The target is a laccase domain-containing protein from Acidobacteriota.

Target sequence: MLQPTVRSPFPLTWGFSTRLDDPSILPRVRLKQVHGCGVVPATGGIQAADGIWTREPGCAVGVRVADCVPVLLAGLTPQGPWAAALHAGWRGAVAGILRQGVAVFRSQGGRPGDLVWALGPAILKCHFEVGGEVLDAAAQDPAWNDALATPGPRGKPHLDLHGFLRAQALDLGMDPGKDGTVARCTYCEPELLYSYRRGDVEGRQWGWVRIG

Starting minibinder sequence: QEVREISAAEAKRLLRKLLRESKPKVKIEGDEIELTFDDAGVDADFFRGDGETYVFFVPASDDATDIDPEIAKYLGVMYRVPGLTLDDVRDLLR

The two are predicted to dock like this:
């Protein structure tokens, strides 16, 4: 289990699973991820969305990934602790999954600067080769910076998806001092992490969080 | 969450189309059948809830960019499928 490097201001259990972890410890909440930007409250049933949040102590929420970025958020609101897990591939990042997650926290009375947060293991810029259509879509985001796209060894660009989401986080007012990101490349580490781009069609990491 | 409706005939037609083009990885768990069509870049998930059958079609990964336009128009939305059973889905997989 890989853990965010930041401390929560309230009792919180969170982390990113690896292929070495016992799957029995993973959240039982069923989220059907659709590569969009919907963020929903945990209800115990199957829900179609790419983000899930909870205020209930002991309620674990999570997302499944292999290359996409799992994003964990946690913070205090006037009504108490709040926590969320987001699935952020390039489609979700462009569609605004992080902006929607922060918007939910604000709707609960939270302030973005109070969030502790972490981006989890994902395909990093060393291996995330993309086409021009991906960059054209990402470049329309107000947080976009041309340094997020770098030349790759095959003459196609590589996208820094972690960097793109971090730029969005800072634009939203999230505190860089509360960033607990685990910058591990899923493609680089086949003994520890699943990567769809590398050929792992079934295996998934979880990014998950529980209040308490 | 927006829930739309698709006929059993249309859901079967889409599934047959995917099956002709790709051999799925099949995961069956309780009231759910998950199908991964890696070559087509699409997952199809059939499940039971509240006496009804539902289907999702989603990209198999963020890298799935050349999804058949006929499938692509159903992506990302939950569809209620009146009259379809999970046995109907299993029969098509045999």
């Amino acid at each position: 289990m890989l853990q965010p490097t930041v401390r929560s201001p309230f009792p919180l259990t969170w982390g990113f699973s690896t292929r070495l972890d016992d799957p029995s410890i993973l959240p039982r909440v069923r989220l059907k991820q659709v590569h969009g930007c919907g963020v929903v409250p945990a209800t115990g049933g199957i829900q179609a969305a790419d983000g899930i949040w909870t205020r209930e102590p002991g309620c674990a929420v999570g997302v499944r990934v292999a290359d996409c970025v799992p994003v964990l958020l946690a913070g205090l609101t006037p009504q108490g602790p709040w926590a969320a897990a987001l699935h952020a591939g390039w489609r979700g990042a462009v569609a605004g999954i992080l902006r929607q997650g922060v918007a939910v926290f604000r709707s609960q009375g939270g302030r973005p600067g109070d969030l502790v947060w972490a981006l989890g293991p994902a395909i990093l810029k060393c291996h995330f080769e993309v086409g021009g259509e991906v960059l054209d879509a990402a470049a329309q985001d107000p947080a976009w910076n041309d340094a997020l796209a770098t030349p790759g060894p095959r003459g196609k660009p590589h996208l820094d998806l972690h960097g793109f989401l971090r730029a969005q986080a800072l634009d939203l007012g999230m505190d860089p001092g509360k960033d607990g990101t685990v910058a591990r490349c899923t493609y680089c580490e086949p003994e520890l992490l699943y990567s769809y781009r590398r050929g792992d069609v079934e295996g998934r990491q979880w990014g998950w969080v529980r209040i308490g | 969450q927006e829930v739309r409706e698709i006929s059993a005939a249309e859901a079967k037609r889409l599934l047959r189309k995917l099956l002709r083009e790709s051999k799925p990885k099949v995961k069956i768990e309780g009231d759910e059948i998950e199908l991964t069509f890696d070559d087509a870049g699409v997952d199809a998930d059939f499940f039971r809830g509240d006496g009804e059958t539902y289907v999702f079609f989603v990209p198999a990964s963020d890298d799935a960019t050349d999804i058949d336009p006929e499938i692509a128009k159903y992506l990302g939305v939950m569809y209620r499928v009146p009259g379809l059973t999970l046995d109907d889905v299993r029969d098509l997989l045999r």

Every structure and every effect on binding here is computed, not measured.

## Trial 1: position 59

Problem: The binder's Pro59, on strand 4, rests against target His35. Does changing proline 59 to tyrosine impair binding?

Solution: No, predicted binding is left intact, and the starting design remains the current lead. Tyrosine keeps the contact and also reaches target Arg91, apparently to little advantage.

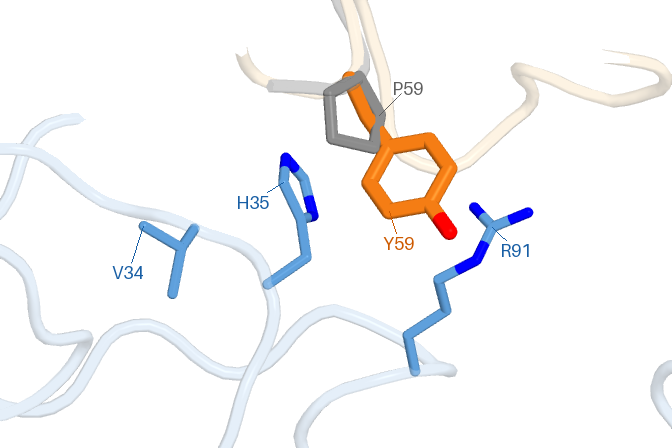
Proline 59 to tyrosine, with the old side chain gray, the new one orange, and target Val34, His35 and Arg91 blue. Throughout, dashed lines are the polar contacts of just the one model drawn; only those that persist from model to model count as bonds in the text.

## Trial 2: positions 45 and 59

Problem: Binder Asp45, on strand 3, forms a salt bridge with target Lys32, while binder Pro59 touches target His35. Should we expect aspartate 45 to glutamine, together with proline 59 to serine, to alter binding?

Solution: Yes, the prediction is for the worse. The variant cannot be placed reliably. Neutralizing the salt bridge may matter, but neither change is tested alone.

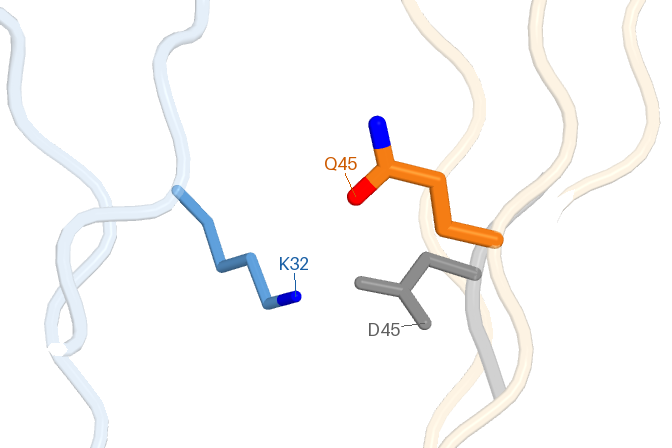
Aspartate 45 to glutamine, beside target Lys32.

## Trial 3: position 63

Problem: The binder's loop residue Asp63 pairs with target Arg197 but lies near the like-charged target Asp67. Is aspartate 63 to glycine expected to enhance or reduce affinity?

Solution: It is expected to reduce it. The new contacts are uncertain, but losing the salt bridge and loosening the loop may outweigh any relief from repulsion.

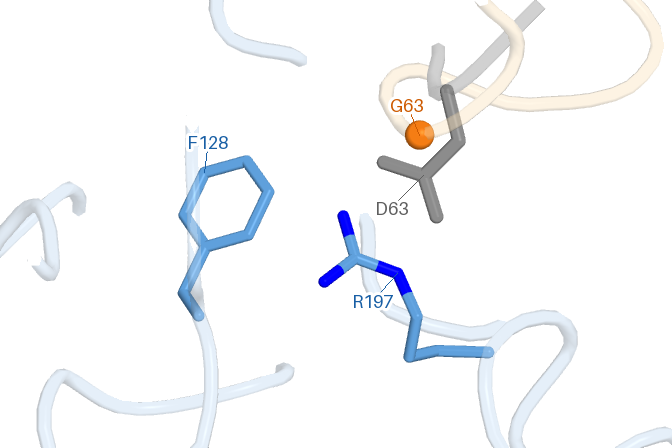
Aspartate 63 to glycine, with target Phe128 and Arg197.

## Trial 4: position 62

Problem: In the same binder loop, Asp62 nestles among target His35, Cys68, Gly89 and Trp90, making hydrogen bonds and a salt bridge to target Arg91. Where does aspartate 62 to serine stand against the current lead?

Solution: Behind it in predicted binding, with no dependable pose. Serine, short and uncharged, probably cannot sustain this polar network.

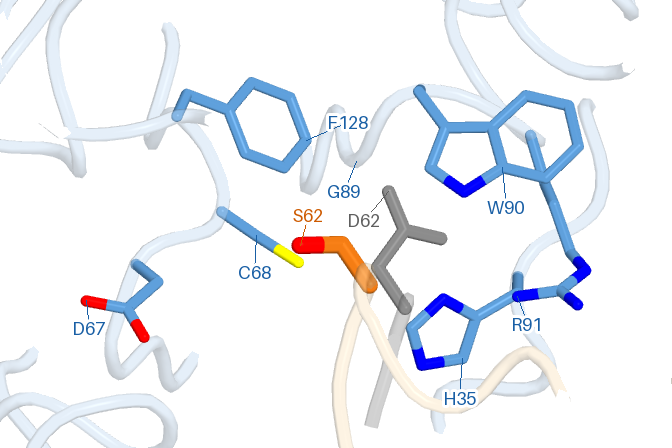
Aspartate 62 to serine, among target His35, Cys68, Gly89, Trp90 and Arg91.

## Trial 5: position 61

Problem: The binder's loop residue Ser61 lies against target Tyr196. Can serine 61 to leucine be regarded as beneficial?

Solution: No, it is predicted to be detrimental. No trustworthy structure shows why, though leucine may be too bulky here.

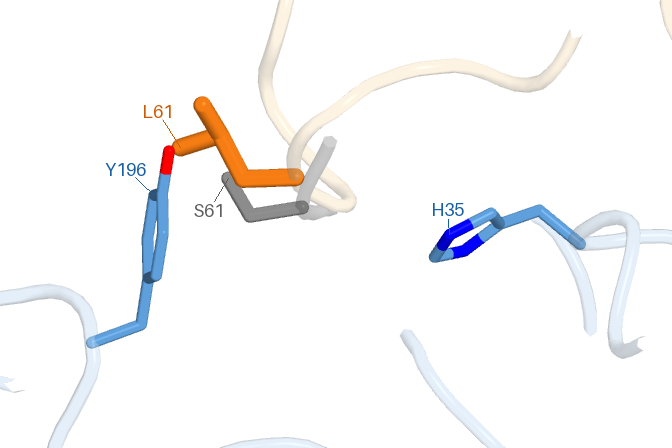
Serine 61 to leucine, near target His35 and Tyr196.

## Trial 6: positions 1 and 60

Problem: In the binder's loops, Gln1 grazes target Val40 and Ala48, and Ala60 grazes target Tyr196 and Arg204. Does glutamine 1 to asparagine, with alanine 60 to proline, weaken or strengthen the grip?

Solution: Neither: the modelled grip is essentially unchanged, and the current lead stays. Asn1 hydrogen-bonds to the backbone of target Ala48 and Pro60 meets target Tyr196, without evident net benefit.

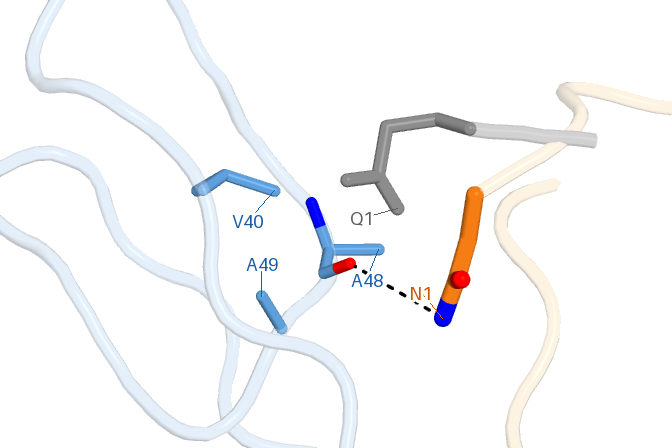
Glutamine 1 to asparagine, near target Val40, Ala48 and Ala49.

## Trial 7: position 1

Problem: The binder's Gln1 only brushes target Val40 and Ala48. Does glutamine 1 to tryptophan impair binding?

Solution: Yes, predicted binding is impaired, and the binder's placement becomes uncertain. The large indole ring may be hard to accommodate at this edge.

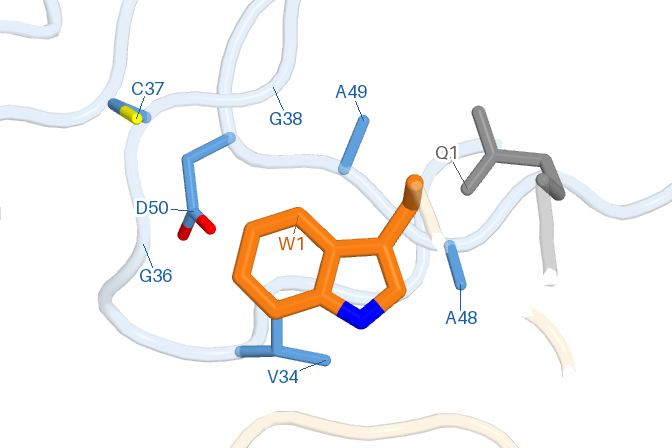
Glutamine 1 to tryptophan, near target Val34, Gly38 and Ala48.

## Trial 8: position 76

Problem: Gly76, in a binder loop, makes glancing contact with target Val34. Should we expect glycine 76 to methionine to leave binding intact or change it?

Solution: Expect a change for the worse. Without a reliable pose, we can only suppose that methionine crowds the target or that the loop needs glycine's backbone freedom.

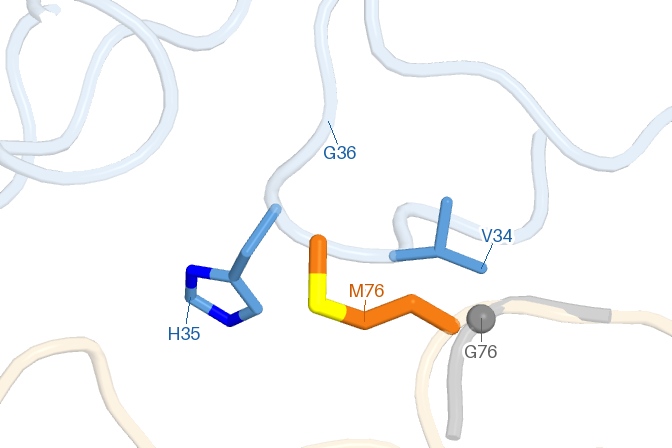
Glycine 76 to methionine, near target Val34, His35 and Gly36.

## Trial 9: position 25

Problem: Binder Lys25, on strand 1, forms a salt bridge with target Glu202. Is lysine 25 to tyrosine expected to enhance or reduce affinity?

Solution: It is expected to enhance it greatly, and this variant becomes the current lead. Tyr25 lies against target Val201 and Glu202. Binder Thr36 also gains contact with Val201, and binder Asp62 packs against target Arg91, although binder Lys27 now approaches the like-charged target Arg64. Covering the hydrophobic valine is probably worth more than the salt bridge.

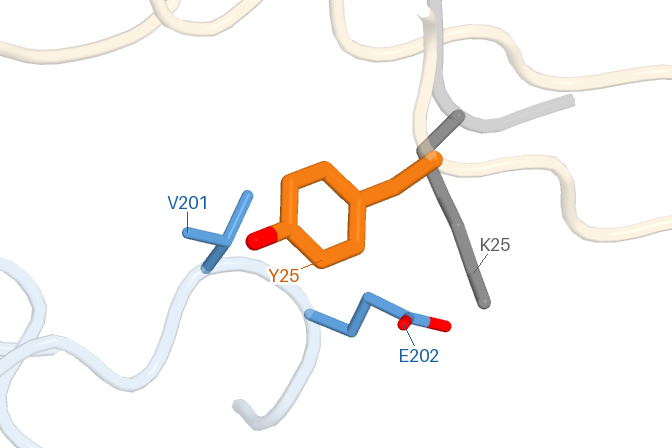
Lysine 25 to tyrosine, beside target Val201 and Glu202.

## Trial 10: positions 56 and 62

Problem: Binder Phe56, on strand 4, touches target Lys32, Val34 and Ala48, and binder Asp62 hydrogen-bonds to target His35, Trp90 and Arg91. Where does phenylalanine 56 to alanine, with aspartate 62 to phenylalanine, stand?

Solution: Behind the current lead in predicted binding. The binder shifts: Ala56 only skims target Val34, while Phe62 meets target Asp67, Cys68, Ile123 and Phe128. Other contacts form, but binder Tyr25 loses both partners. The lost hydrogen bonds and packing could each contribute.

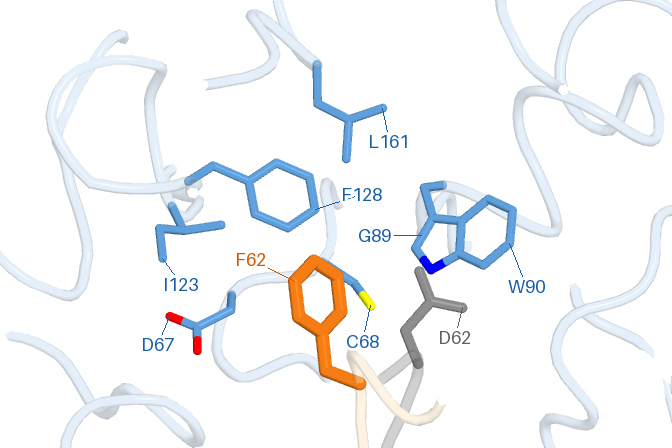
Aspartate 62 to phenylalanine, among target Asp67, Cys68, Trp90, Ile123 and Phe128.

## Trial 11: positions 34 and 45

Problem: Binder Glu34, on strand 2, pairs with target Arg64, and binder Asp45 with target Lys32. Can glutamate 34 to tryptophan, with aspartate 45 to arginine, be regarded as beneficial?

Solution: No, the pair is predicted to be highly detrimental, and no convincing complex emerges. Removing two acids and adding a positive charge probably suits this basic patch poorly, though we cannot apportion the loss.

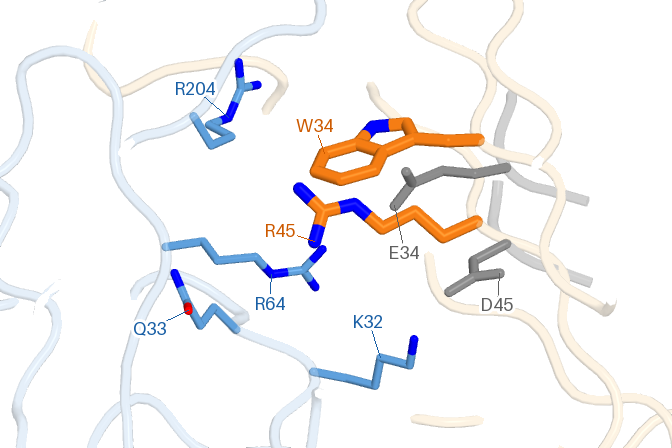
Glutamate 34 to tryptophan and aspartate 45 to arginine, near target Lys32 and Arg64.

## Trial 12: position 47

Problem: Binder Phe47, on strand 3, leans on target Lys32 and Ile46. Does phenylalanine 47 to arginine weaken or strengthen the grip?

Solution: It sharply weakens the predicted grip and leaves the pose unresolved. Arginine likely gives up hydrophobic packing while bringing a positive charge toward the target's lysine.

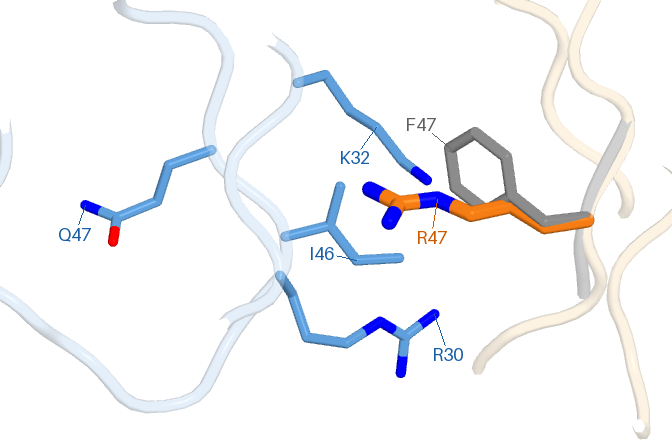
Phenylalanine 47 to arginine, laid onto the earlier design's pose, with target Arg30, Lys32, Ile46 and Gln47.

## Trial 13: position 25

Problem: The binder's Tyr25 covers target Val201 and Glu202. Does tyrosine 25 to leucine impair binding?

Solution: Yes, computed binding is impaired. Leucine still touches target Glu202 but misses Val201, suggesting that the ring's reach matters beyond simple hydrophobicity.

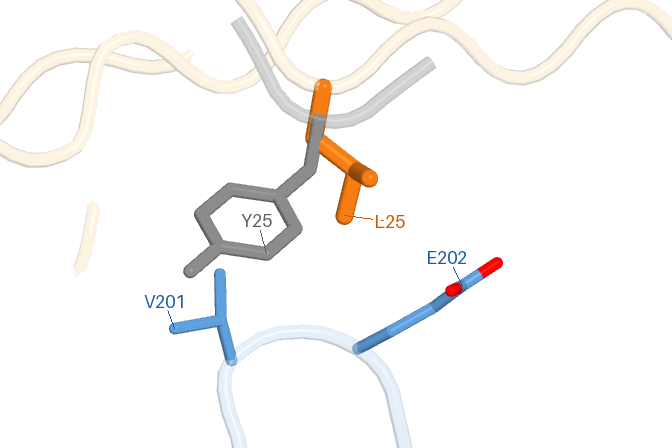
Tyrosine 25 to leucine, beside target Val201 and Glu202.

## Trial 14: position 32

Problem: In the current lead, Glu32 on strand 2 forms a salt bridge with target Lys32. Should we expect glutamate 32 to phenylalanine to leave binding intact or change it?

Solution: Expect a large change for the worse. The new contacts cannot be assigned, but an uncharged ring is probably a poor substitute for an acid facing this positive surface.

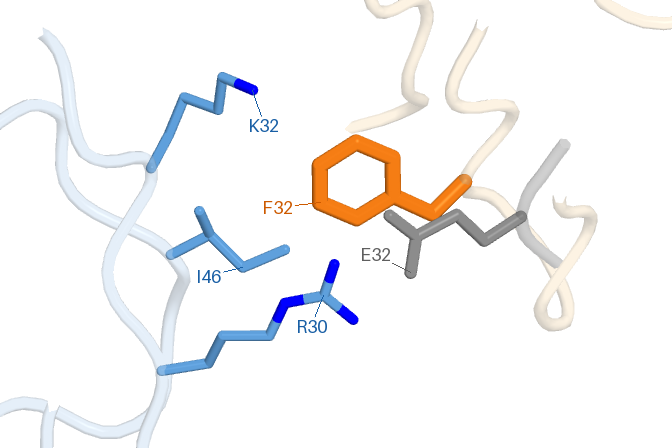
Glutamate 32 to phenylalanine, near target Arg30, Lys32 and Ile46.

## Trial 15: position 49

Problem: Binder Gly49, on strand 3, has no consistent contact with the target. Is glycine 49 to glutamine expected to enhance or reduce affinity?

Solution: It is expected to enhance it, and the change joins Tyr25 in the current lead. Gln49 reaches target Gly45 and Ile46, hydrogen-bonding to the latter's backbone, while binder Met78 settles against target Ile46, Gln47 and Ala48. The added side chain seems to extend the interface.

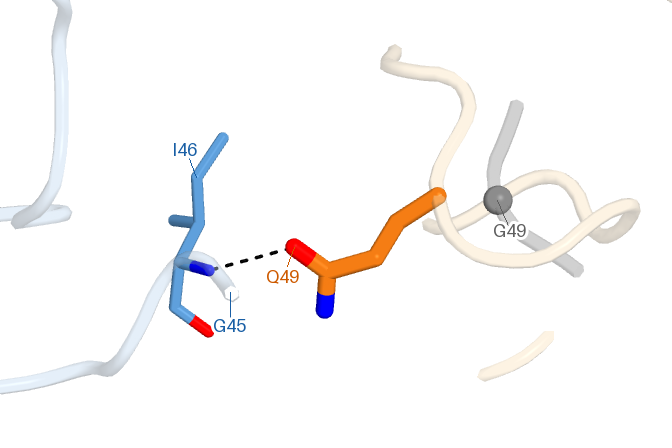
Glycine 49 to glutamine, beside target Gly45 and Ile46.

## Trial 16: position 58

Problem: Binder Val58, on strand 4, sits against target Val34. Where does valine 58 to alanine stand relative to the current lead?

Solution: Far ahead in predicted binding, so the change is kept. Ala58 merely brushes target Gln33. Binder Asp45 gains packing against target Lys32, and binder Asp62 trades its side-chain hydrogen bond to target His35 for a backbone one. A smaller residue may let the sheet sit better, but these contacts do not explain so large a gain.

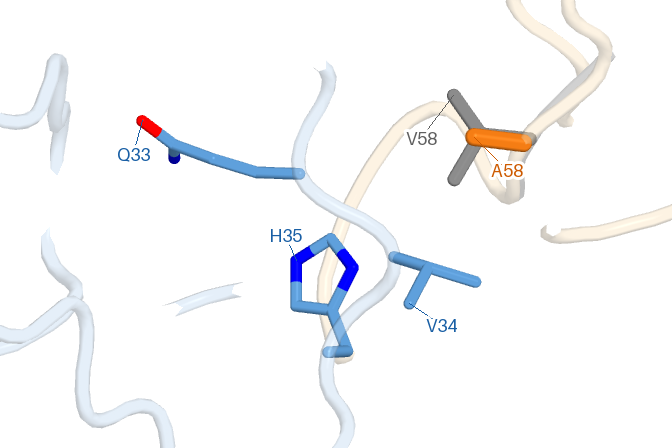
Valine 58 to alanine, near target Gln33, Val34 and His35.

## Trial 17: positions 38 and 56

Problem: The binder's loop residue Asp38 hydrogen-bonds to target Tyr196 and touches target Val201, while binder Phe56 contacts target Lys32, Gln33 and Ala48. Can aspartate 38 to proline, with phenylalanine 56 to valine, be regarded as beneficial?

Solution: Yes, predicted binding improves, and both changes are kept. Pro38 retains target Val201, and Val56 retains target Lys32 and Ala48. Binder Glu32, Ala58 and Pro59 gain contact with target Ile46, Val34 and His35, respectively, while binder Met78 loses some packing and Asp62 its backbone bond to His35. A stiffer loop or a slimmer strand may help, but neither change can be credited alone.

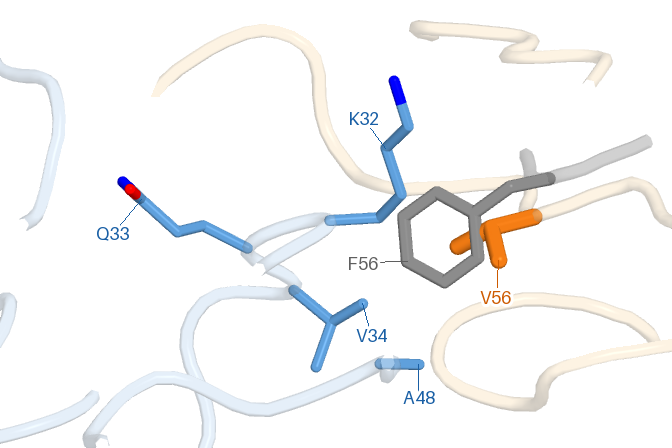
Phenylalanine 56 to valine, near target Lys32, Gln33, Val34 and Ala48.

## What the target wants

The best design overall carries Tyr25, Pro38, Gln49, Val56 and Ala58, and is predicted to bind far better than the start.

Final sequence: QEVREISAAEAKRLLRKLLRESKPYVKIEGDEIELTFPDAGVDADFFRQDGETYVVFAPASDDATDIDPEIAKYLGVMYRVPGLTLDDVRDLLR

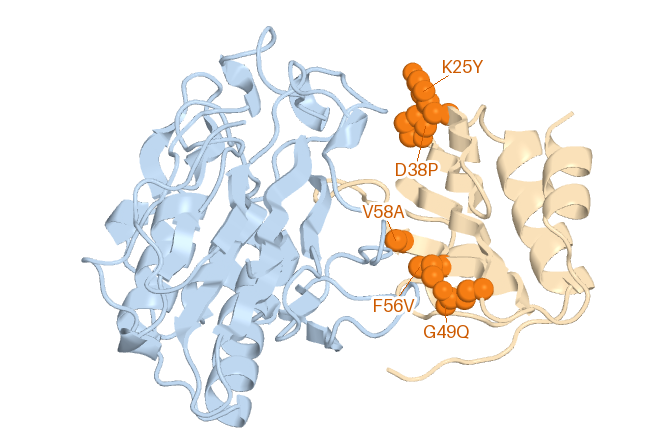
The whole final complex, with the target pale blue, the binder pale orange, and side chains that differ from the start as orange spheres.

The predictions favor a binder loop with a small residue at 61, Asp62 bonded to target His35, Trp90 and Arg91, and Asp63 paired with target Arg197. On the binder's sheet, they favor acids at 32, 34 and 45 facing target Lys32 and Arg64, although 34 and 45 are tested only in double changes.

Around these polar contacts, they favor binder Tyr25 over target Val201, and binder Phe47 and Gln49 against target Ile46. Alanine is preferred to valine at binder position 58, while Pro38 and Val56 are supported only as a pair. The predictions argue against removing the acids that form salt bridges, putting arginine near target Lys32, or adding bulk at binder positions 1, 61 and 76.